# Side-chain requirements of a minibinder against an SRPBCC family protein

The target is an SRPBCC family protein from Actinomycetes, or possibly one domain of it: MVYNMHERVVPASPERVWDLLMGLGGEGDRLWPQEKGRFHLPEGVRPGAPVEHDPMRYTVGAVEPHRRIWFDTEEMTGGHGFTLRPVEGGTLVRHEIKGRTTGLFRLLWPVLIRWQHDAVLERLLDNLEREARRVGAG

The starting design is a minibinder of 65 residues: SPEEIERRQMRAVYFRAKRVVERIEELRAEGEEAGHGEEIEELEEELLILILILIHKMKKYFGFQ

Folding the sequences together gives this model.
């Protein structure tokens, strides 16, 4: 069983945060740290859409507007994703990984994948907070 | 490009390791009496090597030490 969690209170509405998250993996992606490899959703964030995250691939699962995005993978029985909850000061953005790991992922998680994941998620949340603070930049 | 070559090499090692794990699981699912112990041991030795290579390549590709 793997559980991993990162969260941040972002000073924007759930709708604003959601709009930023919907850009993940596309041309308008302002969140994914570019130096941390490729994260690509050629069909966008839609239920059933493929996710290209070298060396792994997974699928967009649940998409609940302004509330939750879940990603399903064959590497574990659960999955991972974002949840949004309105709180004082903005939106609590939480990313969780939970499930029983299988196969190669089980072997790699404690020695490598967790470290990369933690770095990526903290940078992604930093970028999200930065983008949420921007006012009419375009 | 050098980055694309590195990515492809990393992916190749990843998928080979994944297939080796799947083969081990397949052989184990046939049971102990099927006599696969020697093949499983050889695959486990290959897997260890592949994992070490993969750890090195993933650290290099993602900029870790």
């Amino acid at each position: 069983m793997v559980y991993n969690m990162h969260e941040r209170v972002v000073p924007a509405s759930p709708e604003r945060v959601w709009d930023l998250l919907m850009g993940l993996g596309g041309e308008g992606d302002r969140l994914w740290p570019q130096e941390k490899g490729r994260f690509h959703l050629p069909e966008g964030v839609r239920p059933g859409a493929p996710v290209e995250h070298d060396p792994m691939r997974y699928t967009v699962g649940a998409v609940e507007p302004h509330r939750r995005i879940w990603f399903d993978t064959e590497e574990m029985t659960g999955g991972h994703g974002f949840t949004l909850r309105p709180v004082e000061g903005g939106t609590l953005v939480r990313h969780e990984i939970k499930g029983r790991t299988t196969g190669l992922f089980r072997l790699l998680w404690p020695v490598l994948i967790r470290w990369q994941h933690d770095a990526v998620l903290e940078r992604l949340l930093d970028n999200l907070e930065r983008e949420a603070r921007r006012v009419g930049a375009g | 490009s050098p980055e694309e070559i590195e990515r492809r090499q990393m992916r190749a090692v990843y998928f080979r390791a994944k297939r080796v794990v799947e083969r081990i699981e397949e052989l184990r699912a046939e049971g102990e009496e099927a006599g696969h112990g020697e093949e499983i041991e050889e695959l486990e030795e290959e897997l260890l090597i592949l994992i070490l290579i993969l750890i090195h390549k993933m650290k290099k590709y993602f900029g870790f030490q």

The binder has two helices and a short C-terminal tail. Helix 1 lies against target D54, P55, M56 and L104, with binder R7 and R11 forming salt bridges to target D54, and binder K18 to target E75. Helix 2 meets target L108 and L112, and the tail rests near target K36, G37 and Q116. All structures and binding outcomes here are computed predictions, with no measurements behind them.

## 1. K59P

After K59P, the binder is predicted to hold the target about as tightly as the starting design does. Proline, late in helix 2, keeps the lysine's packing against target L112, so that contact seems not to need a charge. Binder R7 loses its salt bridge to target D54 at no evident cost. The mutation is not kept.

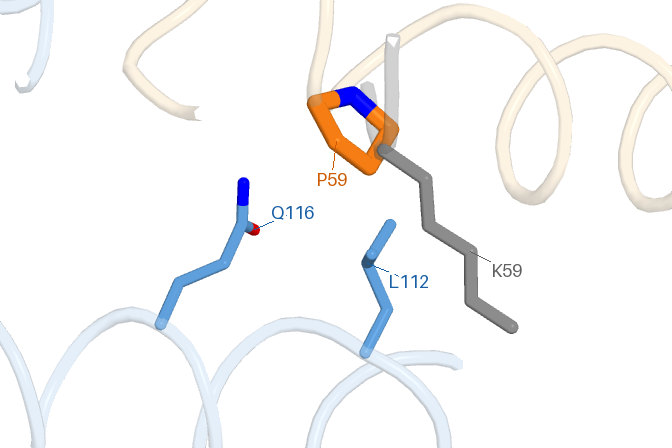
K59P beside target L112 and Q116, with the old side chain gray, the new one orange and target residues blue. Throughout, dashed lines are the polar contacts of just the one model drawn; the text goes by what most predictions agree on, which may be fewer bonds.

## 2. M58F

For the M58F mutant, predicted binding is essentially unchanged. At this helix 2 position, methionine and phenylalanine both lie against target P55 and L112. The ring finds no new partner, which may be why it adds nothing, and M58 stays.

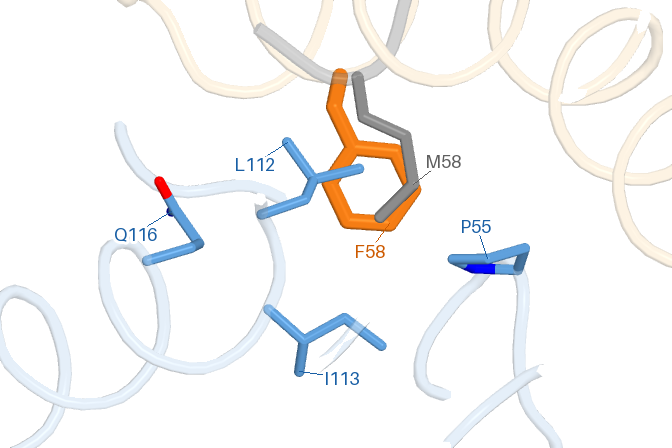
M58F with target P55, L112, I113 and Q116.

## 3. L47V, K59G and F64M

If the binder takes on L47V, K59G and F64M, its engagement with the target is expected to be preserved. In helix 2, position 47 loses a marginal contact with target L107, and position 59 leaves target L112. In the tail, position 64 leaves target Q116. These contacts may matter little, or new packing of binder I51 against target L108 may offset them. The starting design remains the best so far.

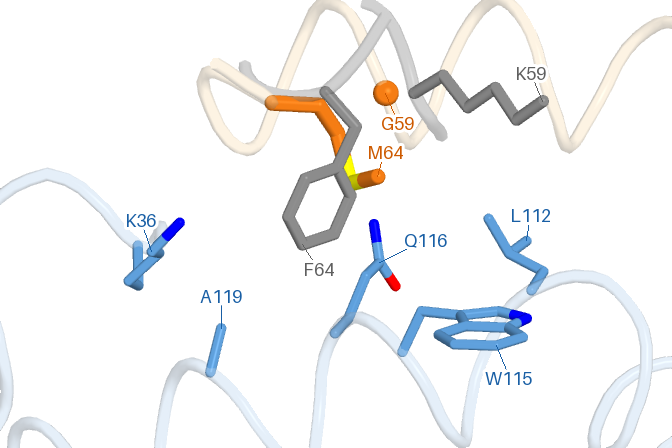
F64M and K59G with target K36, L112, W115, Q116 and A119.

## 4. M10K, Y14V and A17Y

With M10K, Y14V and A17Y, predicted binding deteriorates sharply relative to the best design so far. The original residues line helix 1: M10 meets target D54 and P55, Y14 spans target P55, M56 and L104, and A17 sits against target L104. The mutant cannot be placed reliably on the target. Lost packing or crowding could be responsible, but no single mutation can be blamed, and none is kept.

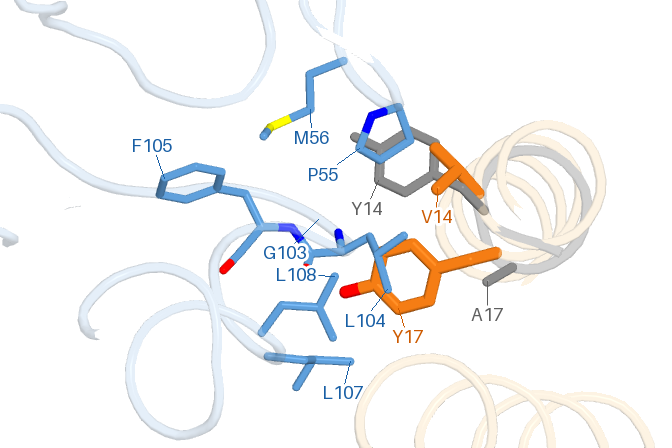
Y14V and A17Y laid onto the earlier design's pose, near target P55, M56, G103 and L104.

## 5. Y14N

After Y14N, the binder is predicted to hold the target far more loosely than the best design so far does. The tyrosine covers target P55, M56 and L104 and hydrogen-bonds to target E75, whereas the mutant has no dependable bound arrangement. Asparagine is probably too short and polar to cover this nonpolar patch. Y14 is retained.

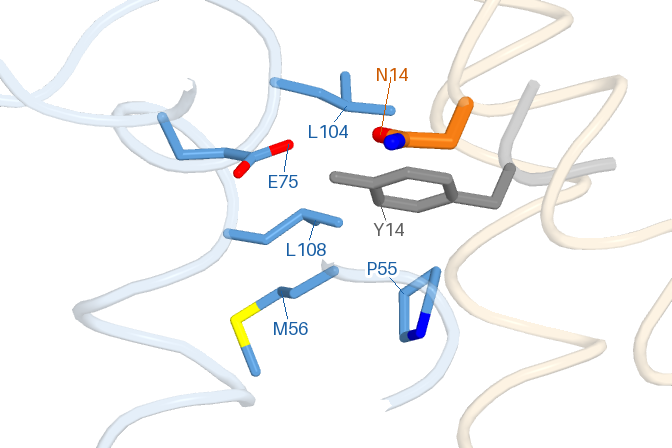
Y14N with target P55, M56, E75, L104 and L108.

## 6. Q65L

For the Q65L mutant, predicted binding improves greatly. The terminal glutamine makes no lasting contact, but leucine settles among target W32, F39, F71 and F82, and its backbone hydrogen-bonds to target H95 and H117. This aromatic pocket plausibly favors leucine because burying a glutamine would strip water from its polar amide.

The pose shifts as well. Binder F62 gains target M56 and I113, and binder I51 gains target L108, while binder Y14 gives up its hydrogen bond to target E75. Q65L is carried forward.

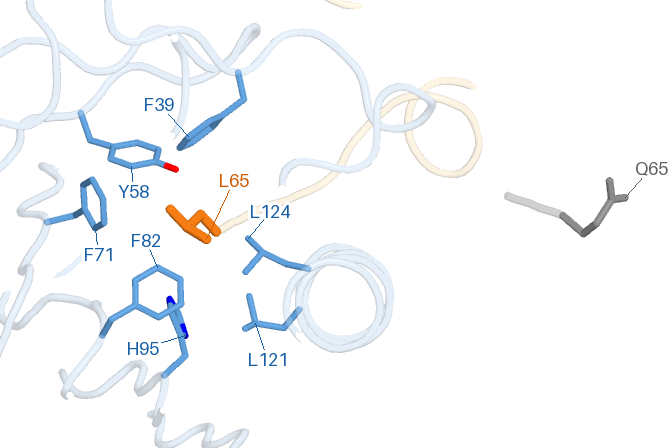
Q65L, with the old binder laid onto the new pose, among target F39, Y58, F71, F82 and H95.

## 7. K59P

If the binder now takes on K59P, its engagement is expected to be impaired. The lysine only grazes target K36, L112 and Q116, and proline sits more firmly against the latter two. However, binder Y14 and F62 lose target M56, and binder M10 loses target P55. Proline's rigid backbone may suit the shifted pose less well than the original one. The Q65L design remains the best so far.

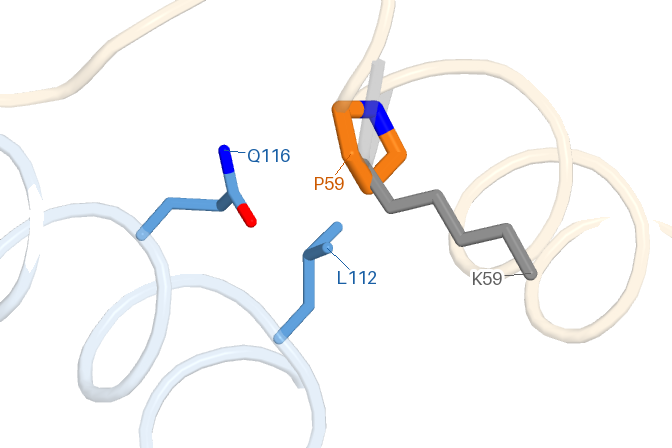
K59P with target L112 and Q116.

## 8. G37D, H56F and G63A

With G37D, H56F and G63A, predicted binding improves relative to the best design so far. Binder positions 37 and 56, in helix 2, have no stable target contact before or after. In the tail, A63 loses the glycine's backbone hydrogen bond to target K36, keeps the one to target H53, and packs among target W32, K36, Q116 and V120.

A methyl group that fills a small space and stiffens the tail is a plausible cause, although G63A is not tested alone. Binder F15 also gains target P55, and binder I55 replaces M58 against target L112. All three mutations are carried forward.

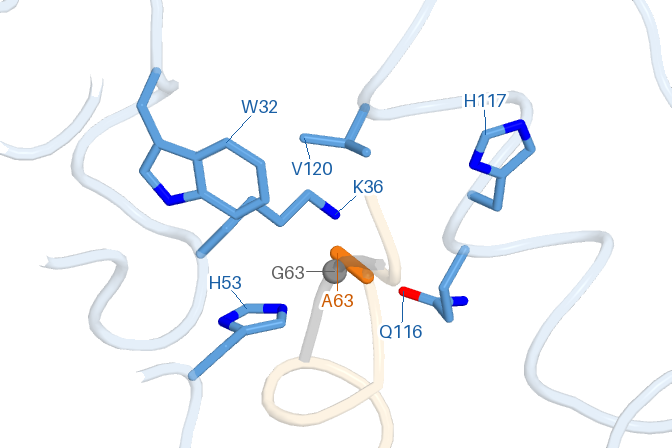
G63A with target W32, K36, H53, Q116, H117 and V120.

## 9. R28K

After R28K, the modelled binder holds on about as tightly as the best design so far. Neither residue at this helix 1 position steadily engages the target, and the positive charge is conserved. R28 stays.

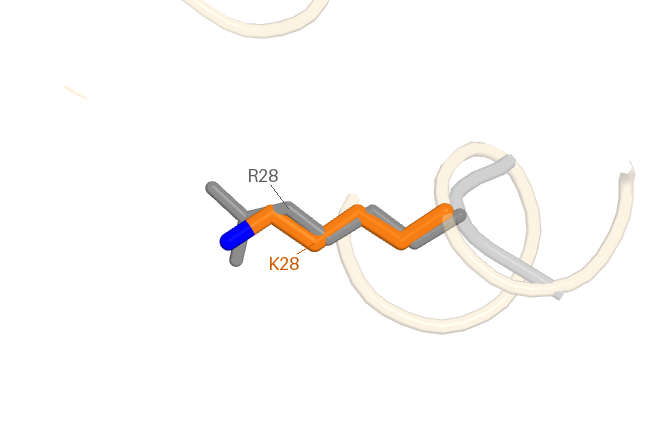
R28K, with no target residue near enough to be drawn.

## 10. Y14R

For the Y14R mutant, computed binding deteriorates severely. Tyrosine lies against target P55 and L104, and with arginine no reliable pose emerges. Arginine has the length that asparagine lacks, yet both fare badly, which suggests that this patch needs a broad, largely nonpolar side chain. Y14 is retained.

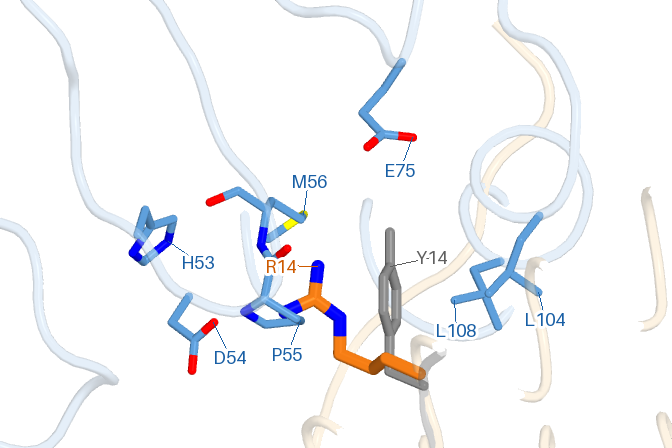
Y14R laid onto the earlier design's pose, near target P55, M56, E75 and L104.

## 11. K60T, Y61S and L65M

If the binder takes on K60T, Y61S and L65M, its engagement is predicted to be greatly impaired. At the end of helix 2, T60 loses the lysine's backbone hydrogen bond to target G37, and S61 loses the tyrosine's light contacts with target H53 through M56. Binder M65 stays in the pocket and reaches target L24, L121 and L124, but no longer packs against target Y58 and F71 or hydrogen-bonds to target H95. Either the helix end or the pocket fit could account for the decline, and all three mutations are dropped.

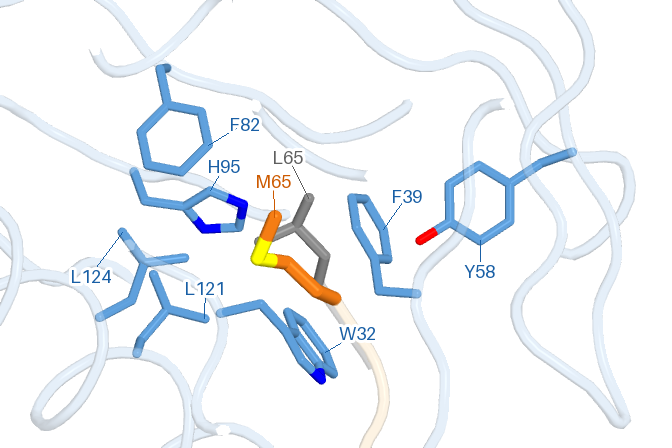
L65M with target W32, F39, Y58, F82, H95, L121 and L124.

## 12. I5E, Q9I and K59P

With I5E, Q9I and K59P, predicted binding stays level with the best design so far. Positions 5 and 9 in helix 1 remain outside the interface, and proline keeps the lysine's contact with target Q116. Binder L54 parts from target L108 without apparent penalty. Nothing is carried forward.

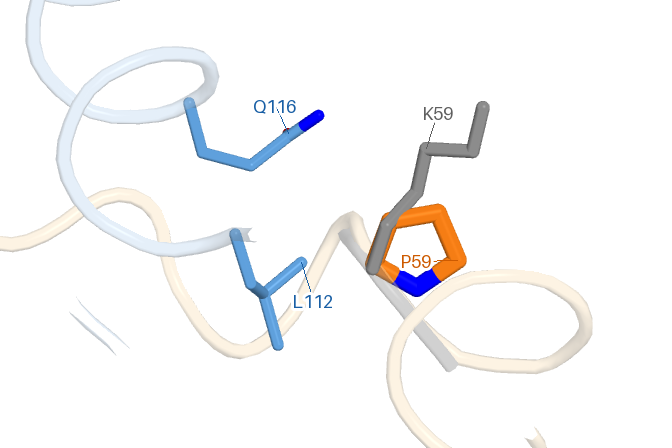
K59P near target L112 and Q116.

## 13. Q9I, A29E and K59P

After Q9I, A29E and K59P, the binder is expected to hold on about as tightly as the best design so far. The helix 1 positions have no lasting target contact before or after, and P59 again meets target Q116. Proline thus seems tolerable in some backgrounds, but these mutations are not adopted.

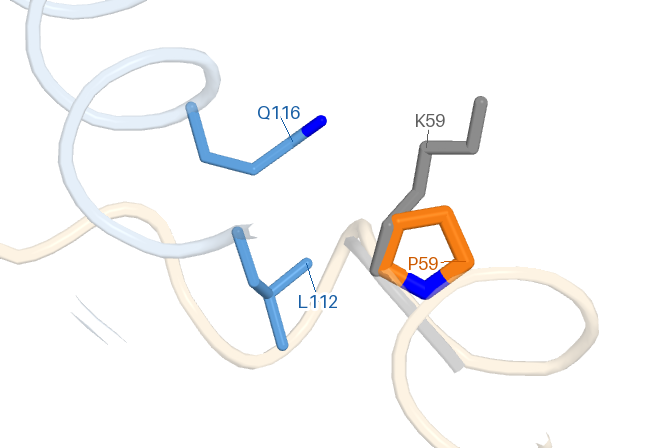
K59P alongside target L112 and Q116.

## 14. R11N

For the R11N mutant, predicted binding deteriorates sharply. In helix 1, arginine forms a salt bridge with target D54. Asparagine hydrogen-bonds to the same residue and touches target P55, but is neutral and shorter. Binder F15, L54 and I55 also lose target P55, L108 and V111, respectively. Arginine's charge and reach may therefore help seat both helices, and R11 stays.

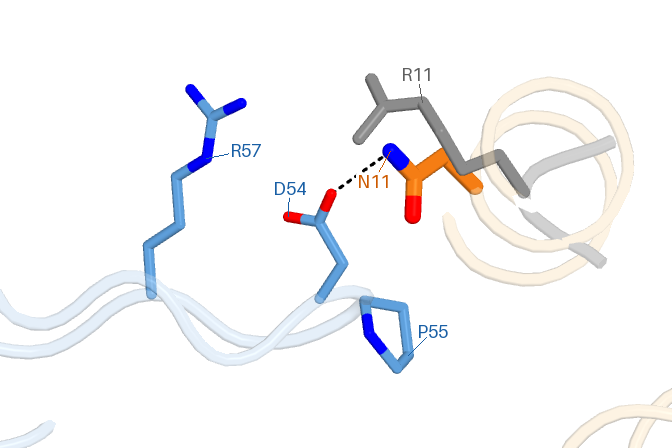
R11N with target D54, P55 and R57.

## 15. V20I, A34G and K59P

If the binder takes on V20I, A34G and K59P, its engagement is expected to be severely impaired. Position 20 in helix 1 and position 34 in the connecting loop stay clear of the target, while P59 keeps target Q116 and adds L112. Binder M10 loses target D54 and P55, though other packing appears. The contacts do not clearly explain so large a decline, and the mutations are discarded.

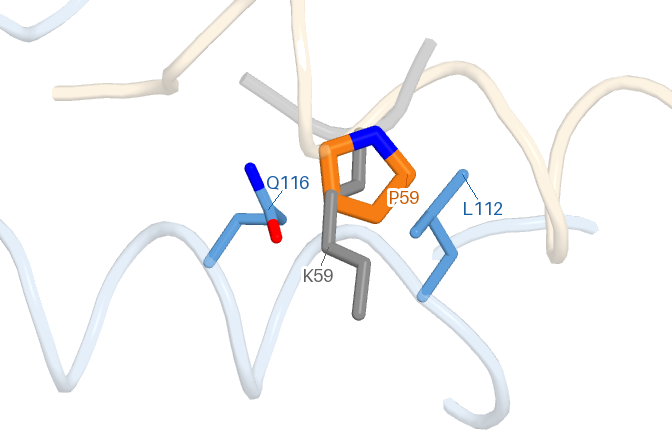
K59P next to target L112 and Q116.

## 16. F64M

With F64M, predicted binding falls far below that of the best design so far. This tail phenylalanine is now enclosed by target M56, Y58, H80, I97, F105 and I113. Methionine keeps the backbone hydrogen bond to target H117 but loses target Y58 and I113, probably because a slim, flexible chain fills the space less well than a ring. The same mutation is tolerated within mutant 3, where the phenylalanine it replaces meets only target Q116, so its cost appears to depend on the pose. F64 is retained.

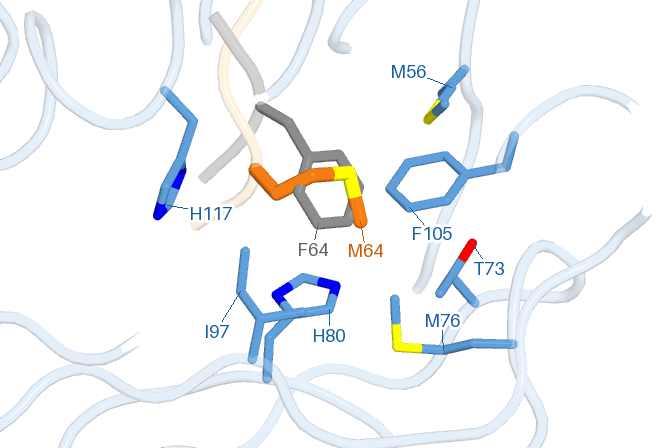
F64M with target M56, H80, I97, F105 and H117.

## The final design and what the target favors

The best design overall carries G37D, H56F, G63A and Q65L. Its interface is modelled with confidence, and it is predicted to bind far better than the starting design.

Its sequence is: SPEEIERRQMRAVYFRAKRVVERIEELRAEGEEAGHDEEIEELEEELLILILILIFKMKKYFAFL

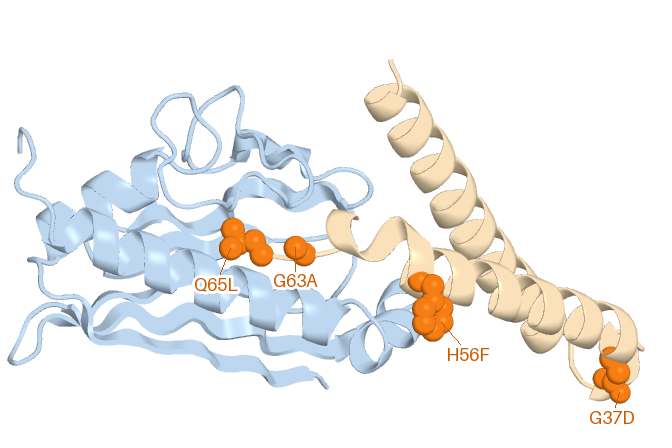
The final complex, with the target pale blue, the binder pale orange and side chains that differ from the start as orange spheres.

The predictions favor a hydrophobic tail seated in the target's aromatic pocket. Leucine at binder position 65, among target W32, F39, Y58, F71 and F82, gives the clearest gain, and position 64 then prefers phenylalanine to methionine. Binder F62 covers target P55, M56, L112 and I113. Alanine appears to suit position 63, although its evidence comes from a combined mutant. Along the tail, the backbone supplies hydrogen bonds to the target's histidines and Y58.

On helix 1, the predictions favor tyrosine at position 14, against target P55 and L104, and a long, positive side chain at position 11, opposite target D54. They argue against asparagine or arginine at 14, asparagine at 11, and the combination of K60T, Y61S and L65M. Proline at binder position 59 is neutral at best, and neither M58F nor R28K offers a predicted gain.